Designing a minibinder against the pseudouridine synthase RluA

The site on bacterial RluA, an RNA-modifying enzyme, poses a mixed chemical problem. A helix exposes small and hydrophobic side chains among polar ones, while the neighboring loops are rich in arginine and lysine. A binder has to cover the nonpolar patches while accommodating the charges around them.

Target sequence: MSLTLLHADEHLVAVDKPAGLLSVPGRSEDKQDCAAARVAALFADALIVHRLDMATSGLLLFARGAAAQRRLSIGFAQREVDKRYVAVVHGHLEAACGSIELPLIADWPRRPRQKVDTQHGKPSVTHYRVLAHDAAHDTSRVELQPVTGRAHQLRVHLMALGHPIVGDTLYGRADDGAPRLMLHACSLRLVHPGSGQPLQLHSDAPF

Starting binder, 76 residues: SSELERFRAALMKDPAFLRAVDLILEWQNKHGKMTDKQKAEFIKKQGIKNPYEKMVLENLLEILFPSDAADPDYDQ

Modelled complex:
Amino acid sequence: MSLTLLHADEHLVAVDKPAGLLSVPGRSEDKQDCAAARVAALFADALIVHRLDMATSGLLLFARGAAAQRRLSIGFAQREVDKRYVAVVHGHLEAACGSIELPLIADWPRRPRQKVDTQHGKPSVTHYRVLAHDAAHDTSRVELQPVTGRAHQLRVHLMALGHPIVGDTLYGRADDGAPRLMLHACSLRLVHPGSGQPLQLHSDAPF
Amino acid sequence: SSELERFRAALMKDPAFLRAVDLILEWQNKHGKMTDKQKAEFIKKQGIKNPYEKMVLENLLEILFPSDAADPDYDQ
Repeated sequence: MSLTLLHADEHLVAVDKPAGLLSVPGRSEDKQDCAAARVAALFADALIVHRLDMATSGLLLFARGAAAQRRLSIGFAQREVDKRYVAVVHGHLEAACGSIELPLIADWPRRPRQKVDTQHGKPSVTHYRVLAHDAAHDTSRVELQPVTGRAHQLRVHLMALGHPIVGDTLYGRADDGAPRLMLHACSLRLVHPGSGQPLQLHSDAPF
Repeated sequence: SSELERFRAALMKDPAFLRAVDLILEWQNKHGKMTDKQKAEFIKKQGIKNPYEKMVLENLLEILFPSDAADPDYDQ
């Protein structure tokens, strides 16, 4: 699995993470190969500011140095970073656009799953827009904008909408047959931690 | 919106928020991921008595570190 460098300057690095690569190191010896370790080999001052699921591909950002890390981490935590994803979901998603506002919490008995829980869940919001329908495969291509960043949020929200993501091994259909999770982080818009100017980053989905 | 911009500006001046950010990033840089057990120990170790400061740290940890239940490393 190769990691593509999309942008580098003195304050940040953006890469195109392949599906199946960890964002950060795992705990076991066989989980030390990750995007963070590979970026640190090229940029010794690279620091973590956000993560993608192992199965998710696309834009992953690293700060260079503690000052940039602080500013970017605040930007992610305060929702200053505009994140866009593209997914292919099962079924014909009839509404051209909409919002999914369903609270999420860990489903501890069924780890690593997350669930909708109206009593104890944390507020979670995803906006979506349908880009295309594929009648032959009974799928829809959708753009997603997570307003919040809860664990597995996009995957659980789309499943709860009745349109689970193609290739989702946790929330999807058992007979899916897809080679990967059809979810890609395609756009980041942020305030550059050095210049303070808008920065737009893009990665086309490989599906 | 100007309301959202004022809210963000207020957080940039809030000592509890800024301290929580700094504490969390220092830990992440030394140790990587924070497990749910480590979150509980981390909060306790800070000795925070002010309920607002504790709430700020707890909320920020929830945003920055996914639950162990979502981590593929926790298959046990």

All structures and binding effects described here come from computation, and none has been measured. Each trial modifies the template, meaning the best design up to that point, and is compared with it.

Trial 1. E62->V ranks worse. In the template, E62 on binder helix 4 lies against target K122 and forms a salt bridge with it. Valine has no charge and is less comfortable in a helix, but the variant yields no reliable pose, so the cause cannot be traced. E62 stays.

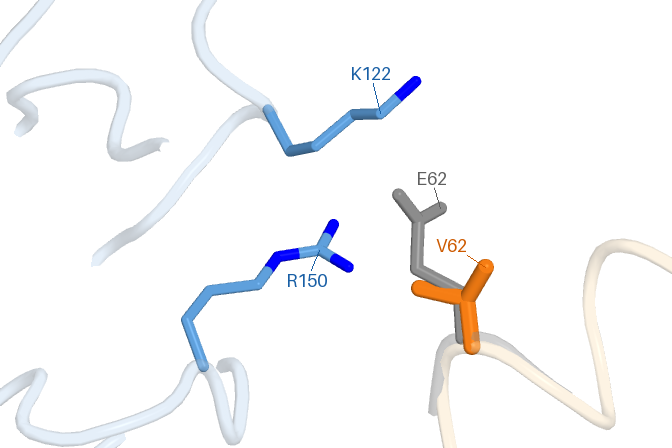
E62->V near target K122 and R150, with the old side chain in gray, the new one in orange and target residues in blue. The close-ups each come from a single predicted structure, whose polar contacts are dashed; only those that persist from model to model count as bonds in the text.

Trial 2. N29->G/D36->N/Y74->W ranks far lower and is dropped. Each original residue has a partner on the target: N29 in helix 2 hydrogen-bonds to Q69, D36 in helix 3 rests on W108, and Y74 in the C-terminal tail lies against R27. The replacements remove an amide, neutralize a charge and enlarge a ring. The variant cannot be placed with confidence, and no single replacement can be blamed.

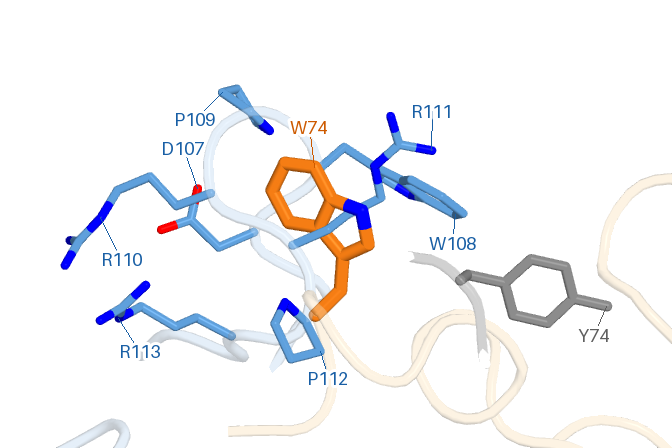
Y74->W, with the variant superimposed on the earlier pose, near target residues D107 through R113.

Trial 3. F7->K is predicted to boost binding and gives a new template. Neither side chain at this helix 1 position keeps a steady contact with the target, so the contacts offer no explanation. Lysine may simply suit the binder's own surface better than a hydrophobic ring does.

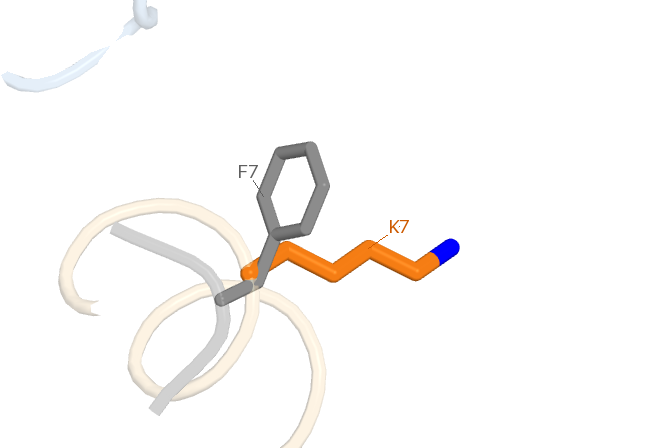
F7->K, with no target residue near enough to be drawn.

Trial 4. A16->K/L18->D/E26->D ranks far better, and all three helix 2 replacements enter the template. Positions 16 and 26 have no lasting target contact before or after. L18 only grazes target R70 and I74, whereas D18 forms a salt bridge and a backbone hydrogen bond with R70. The pose also moves: binder V21 reaches R70 and V56 settles on A77 and Q78, while M12 and F17 leave I74 and L25 leaves S73. With so much changing together, the gain cannot be assigned to the salt bridge.

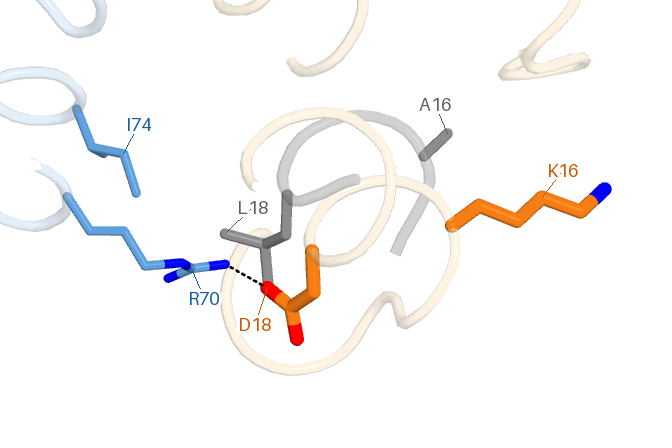
L18->D and A16->K, shown with target R70 and I74.

Trial 5. N59->G is expected to hurt, so N59 remains. From helix 4, the asparagine rests on target A77 and hydrogen-bonds to its backbone. Glycine scarcely reaches A77, and farther away binder D75 loses its hydrogen bond to H152. The likely cost is the missing amide, perhaps compounded by glycine's tendency to loosen a helix.

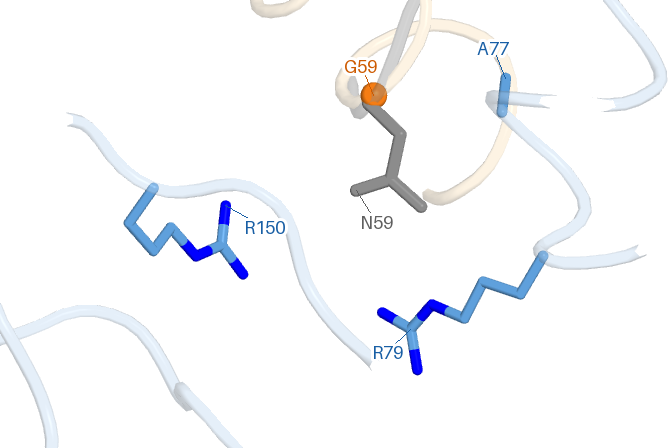
N59->G beside target A77, R79 and R150.

Trial 6. D73->N leaves the ranking about level and is not adopted. In the tail, D73 hydrogen-bonds to the backbone of target R27 and touches K31, while N73 just lies against R27. Binder D75 loses both its hydrogen bond to H152 and its unfavorable approach to target D53. A negative charge at 73 appears dispensable, even beside this basic loop.

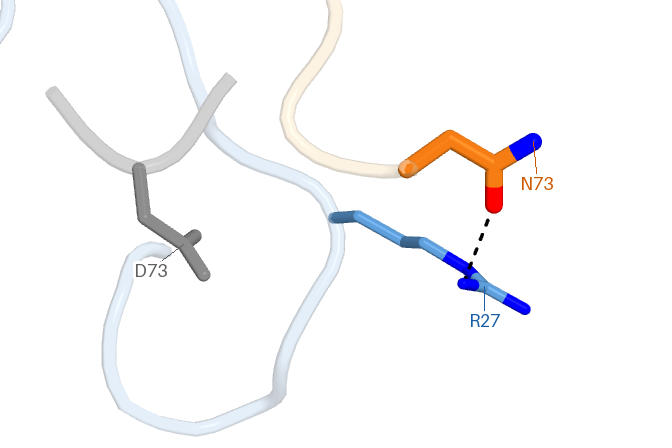
D73->N near target R27, with the old binder superimposed on the new pose.

Trial 7. With D75->Y, the design ranks about the same. D75 touches and hydrogen-bonds to target H152 but sits near the like charge of D53. Tyrosine removes that repulsion, keeps the H152 interactions, extends over M54 and P112, and adds a backbone hydrogen bond to K31. Binder P72 also meets L22 and P25. The richer interface brings no predicted advantage, possibly because a flexible tail is costly to hold in place. The template keeps D75.

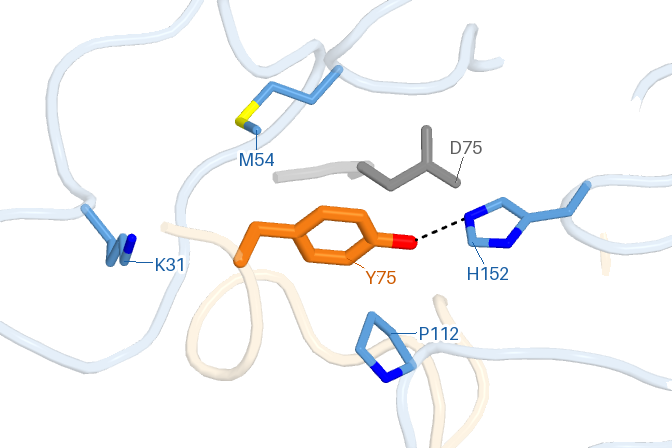
D75->Y among target K31, M54, P112 and H152, with the old binder superimposed on the new pose.

Trial 8. Y74->L makes little difference to the ranking, and the tyrosine stays. In this template Y74 merely brushes target L22 and M54, while leucine packs against P112 instead. Trading one modest nonpolar contact for another seems to matter little here.

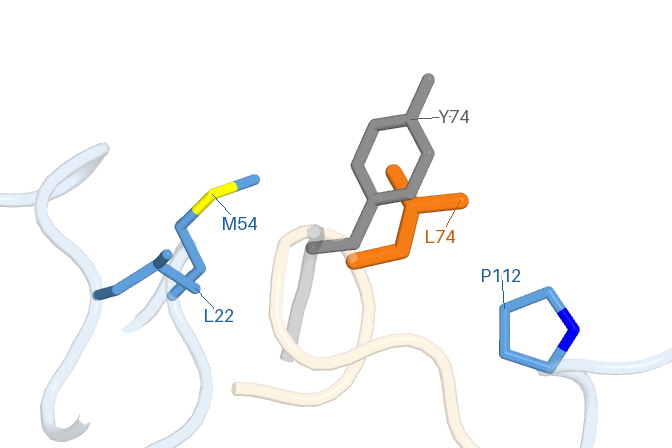
Y74->L with target L22, M54 and P112.

Trial 9. D18->L ranks higher, and the restored leucine is carried forward. The salt bridge and backbone hydrogen bond to target R70 give way to packing against that residue. Binder M12 and F17 return to I74 and R8 gains a hydrogen bond to the Q78 backbone, although V21 leaves R70. Leucine plausibly fits this hydrophobic neighborhood, and the helix itself, better than aspartate. The reversal also suggests that the gain in trial 4 comes from K16, D26 or both, despite their lack of steady target contacts.

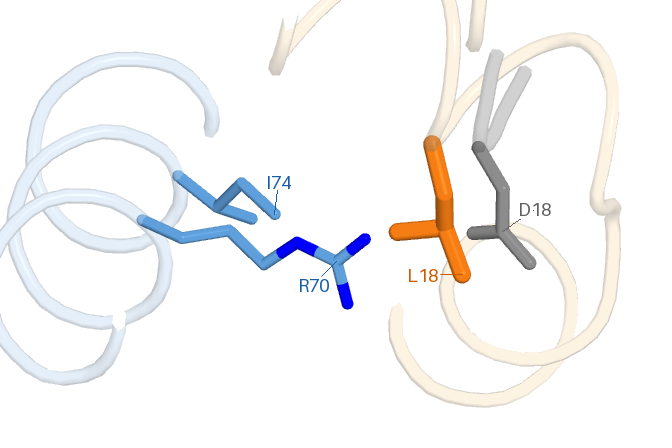
D18->L next to target R70 and I74.

Trial 10. R8->K ranks on a par with the template, which keeps its arginine. From helix 1, R8 hydrogen-bonds to the backbone of target Q78 and R79 and lies along Q78 and E80. Lysine retains the packing but swaps the hydrogen bonds for a salt bridge with E80, while binder L11 and Y52 pack against Q78. Either long, positive side chain seems to serve.

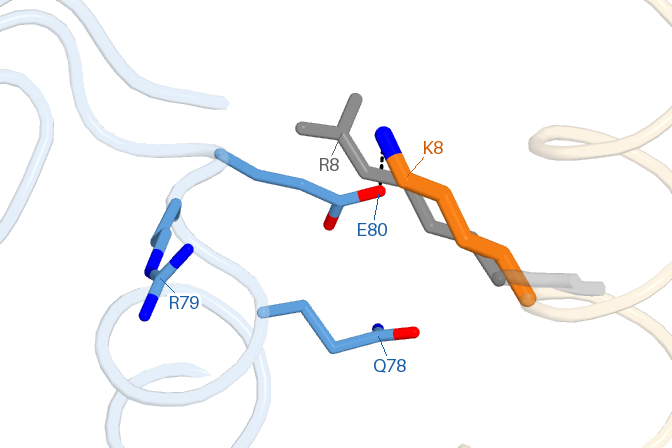
R8->K alongside target Q78, R79 and E80.

Trial 11. E62->T has no clear effect on predicted binding and is not kept. In the current pose, E62 pairs with target R150 and uses its backbone to hydrogen-bond to R51. Threonine loses the salt bridge but preserves the backbone bond, and binder Q28 gains contact with I48. The charge therefore looks optional. Valine's poorer showing in trial 1 could reflect its lack of polarity or the different template.

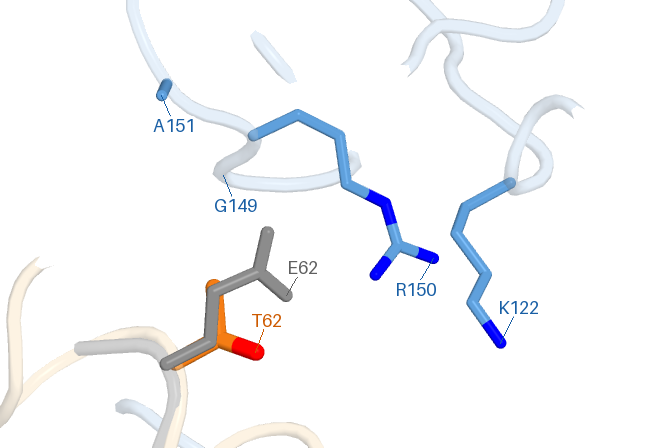
E62->T near target K122, G149, R150 and A151.

Trial 12. R8->E/L11->A/L18->W is predicted to diminish binding, so the template stands. E8 gives up the arginine's hydrogen bonds and puts a negative charge beside target E80. A11 loses the leucine's light touch on I74 and Q78. W18 spans R70 and I74, but binder M12 and F17 come off I74, L25 leaves S73, and K33 approaches the like charge of target R27. Charge reversal and crowding are both plausible causes, and this trial cannot separate them.

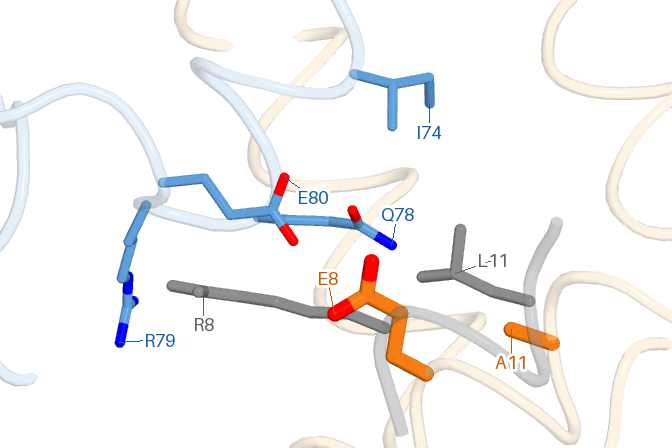
R8->E and L11->A, shown with target I74, Q78, R79 and E80.

Trial 13. L25->W ranks lower and is set aside. L25 in helix 2 sits against target Q69, R70 and S73. Tryptophan keeps those partners and adds a hydrogen bond to Q69. Elsewhere, binder L11 and Y52 gain interactions with Q78 and V21 with R70, but M12 and F17 lose I74 and R8 loses its bond to the Q78 backbone. The larger ring may disturb how the helices seat on the target.

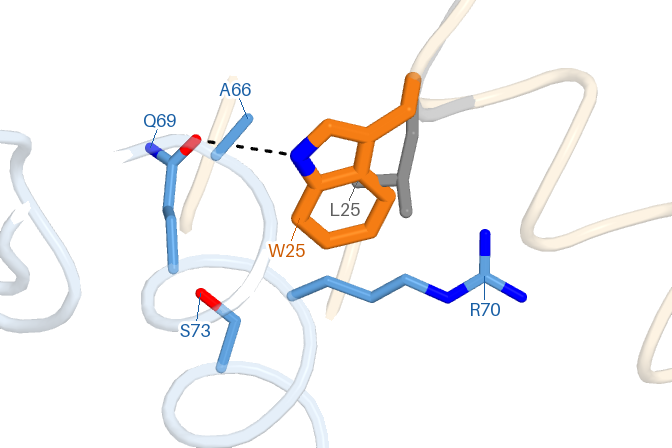
L25->W by target A66, Q69, R70 and S73, with the old binder superimposed on the new pose.

Trial 14. E62->D ranks roughly even, and E62 is retained. The shorter acid pairs with target K122 instead of R150 and keeps the backbone hydrogen bond to R51. Binder R8 loses its bond to the Q78 backbone and L25 its contact with S73, at no evident net cost. As with threonine, the choice of salt bridge seems unimportant at this position.

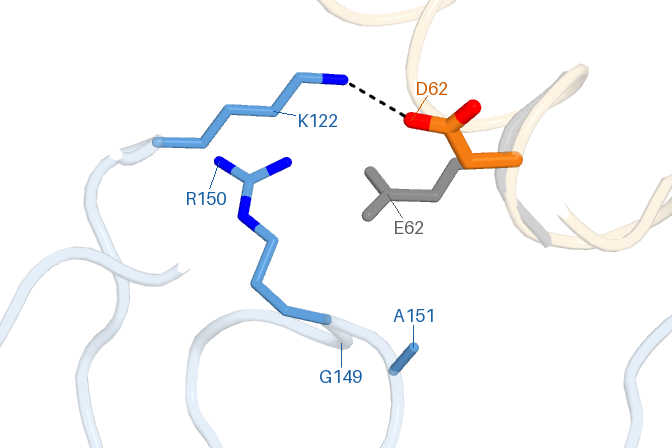
E62->D near target K122, G149, R150 and A151.

Trial 15. L60->A ranks far worse and is discarded. L60 in helix 4 covers target S73 and A77, whereas alanine makes no steady contact. The pose shifts: binder R8 leaves Q78 and E80 for the like-charged R79, which also pairs with binder E5. Leucine probably fills the space over these small target residues and so helps position the whole binder.

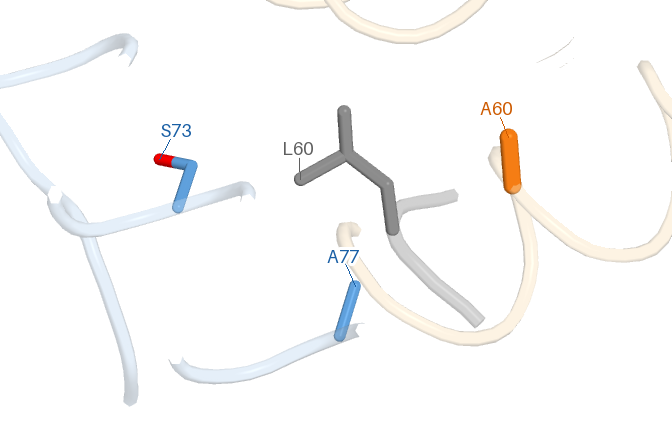
L60->A opposite target S73 and A77.

The best design is the template from trial 9, which carries F7->K/A16->K/E26->D relative to the start. It ranks far better than the starting binder and has a confidently predicted interface. None of its replacements contacts the target steadily, so they may act through the binder's fold or surface charge.

Final sequence: SSELERKRAALMKDPKFLRAVDLILDWQNKHGKMTDKQKAEFIKKQGIKNPYEKMVLENLLEILFPSDAADPDYDQ

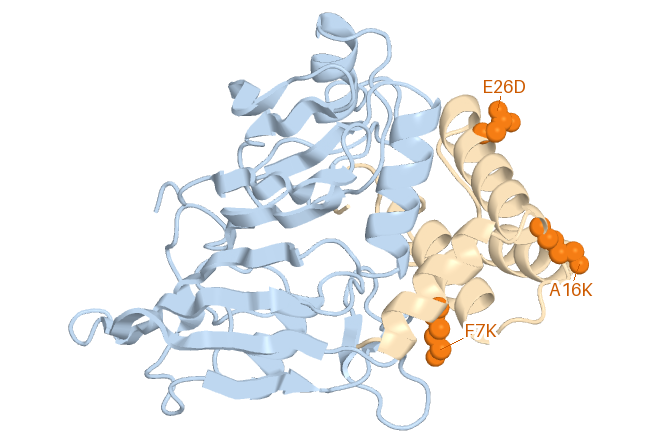
The final complex, with the target in pale blue, the binder in pale orange and side chains that differ from the start as orange spheres.

The predictions favor a binder that covers the target helix from Q69 to Q78 with well-fitted, mostly hydrophobic side chains. Leucine is preferred to alanine at binder position 60, over S73 and A77, to tryptophan at 25, and to aspartate at 18, beside R70. M12, F17 and V21 cover I74 in the final model, and I63 and L64 extend the packing toward target I48 through H50, although none of these is tested by replacement.

Among the polar positions, the predictions favor asparagine at 59 to reach the A77 backbone and arginine or lysine at 8 near E80. Position 62 accepts glutamate, aspartate or threonine, and the tail tolerates the single replacements tried at 73 through 75. They argue against shrinking 59 or 60, adding bulk at 25 and placing valine at 62, and less certainly against an acid at 8. An extra salt bridge or hydrogen bond is no guarantee of better predicted binding on this target, and positions outside the interface deserve attention too.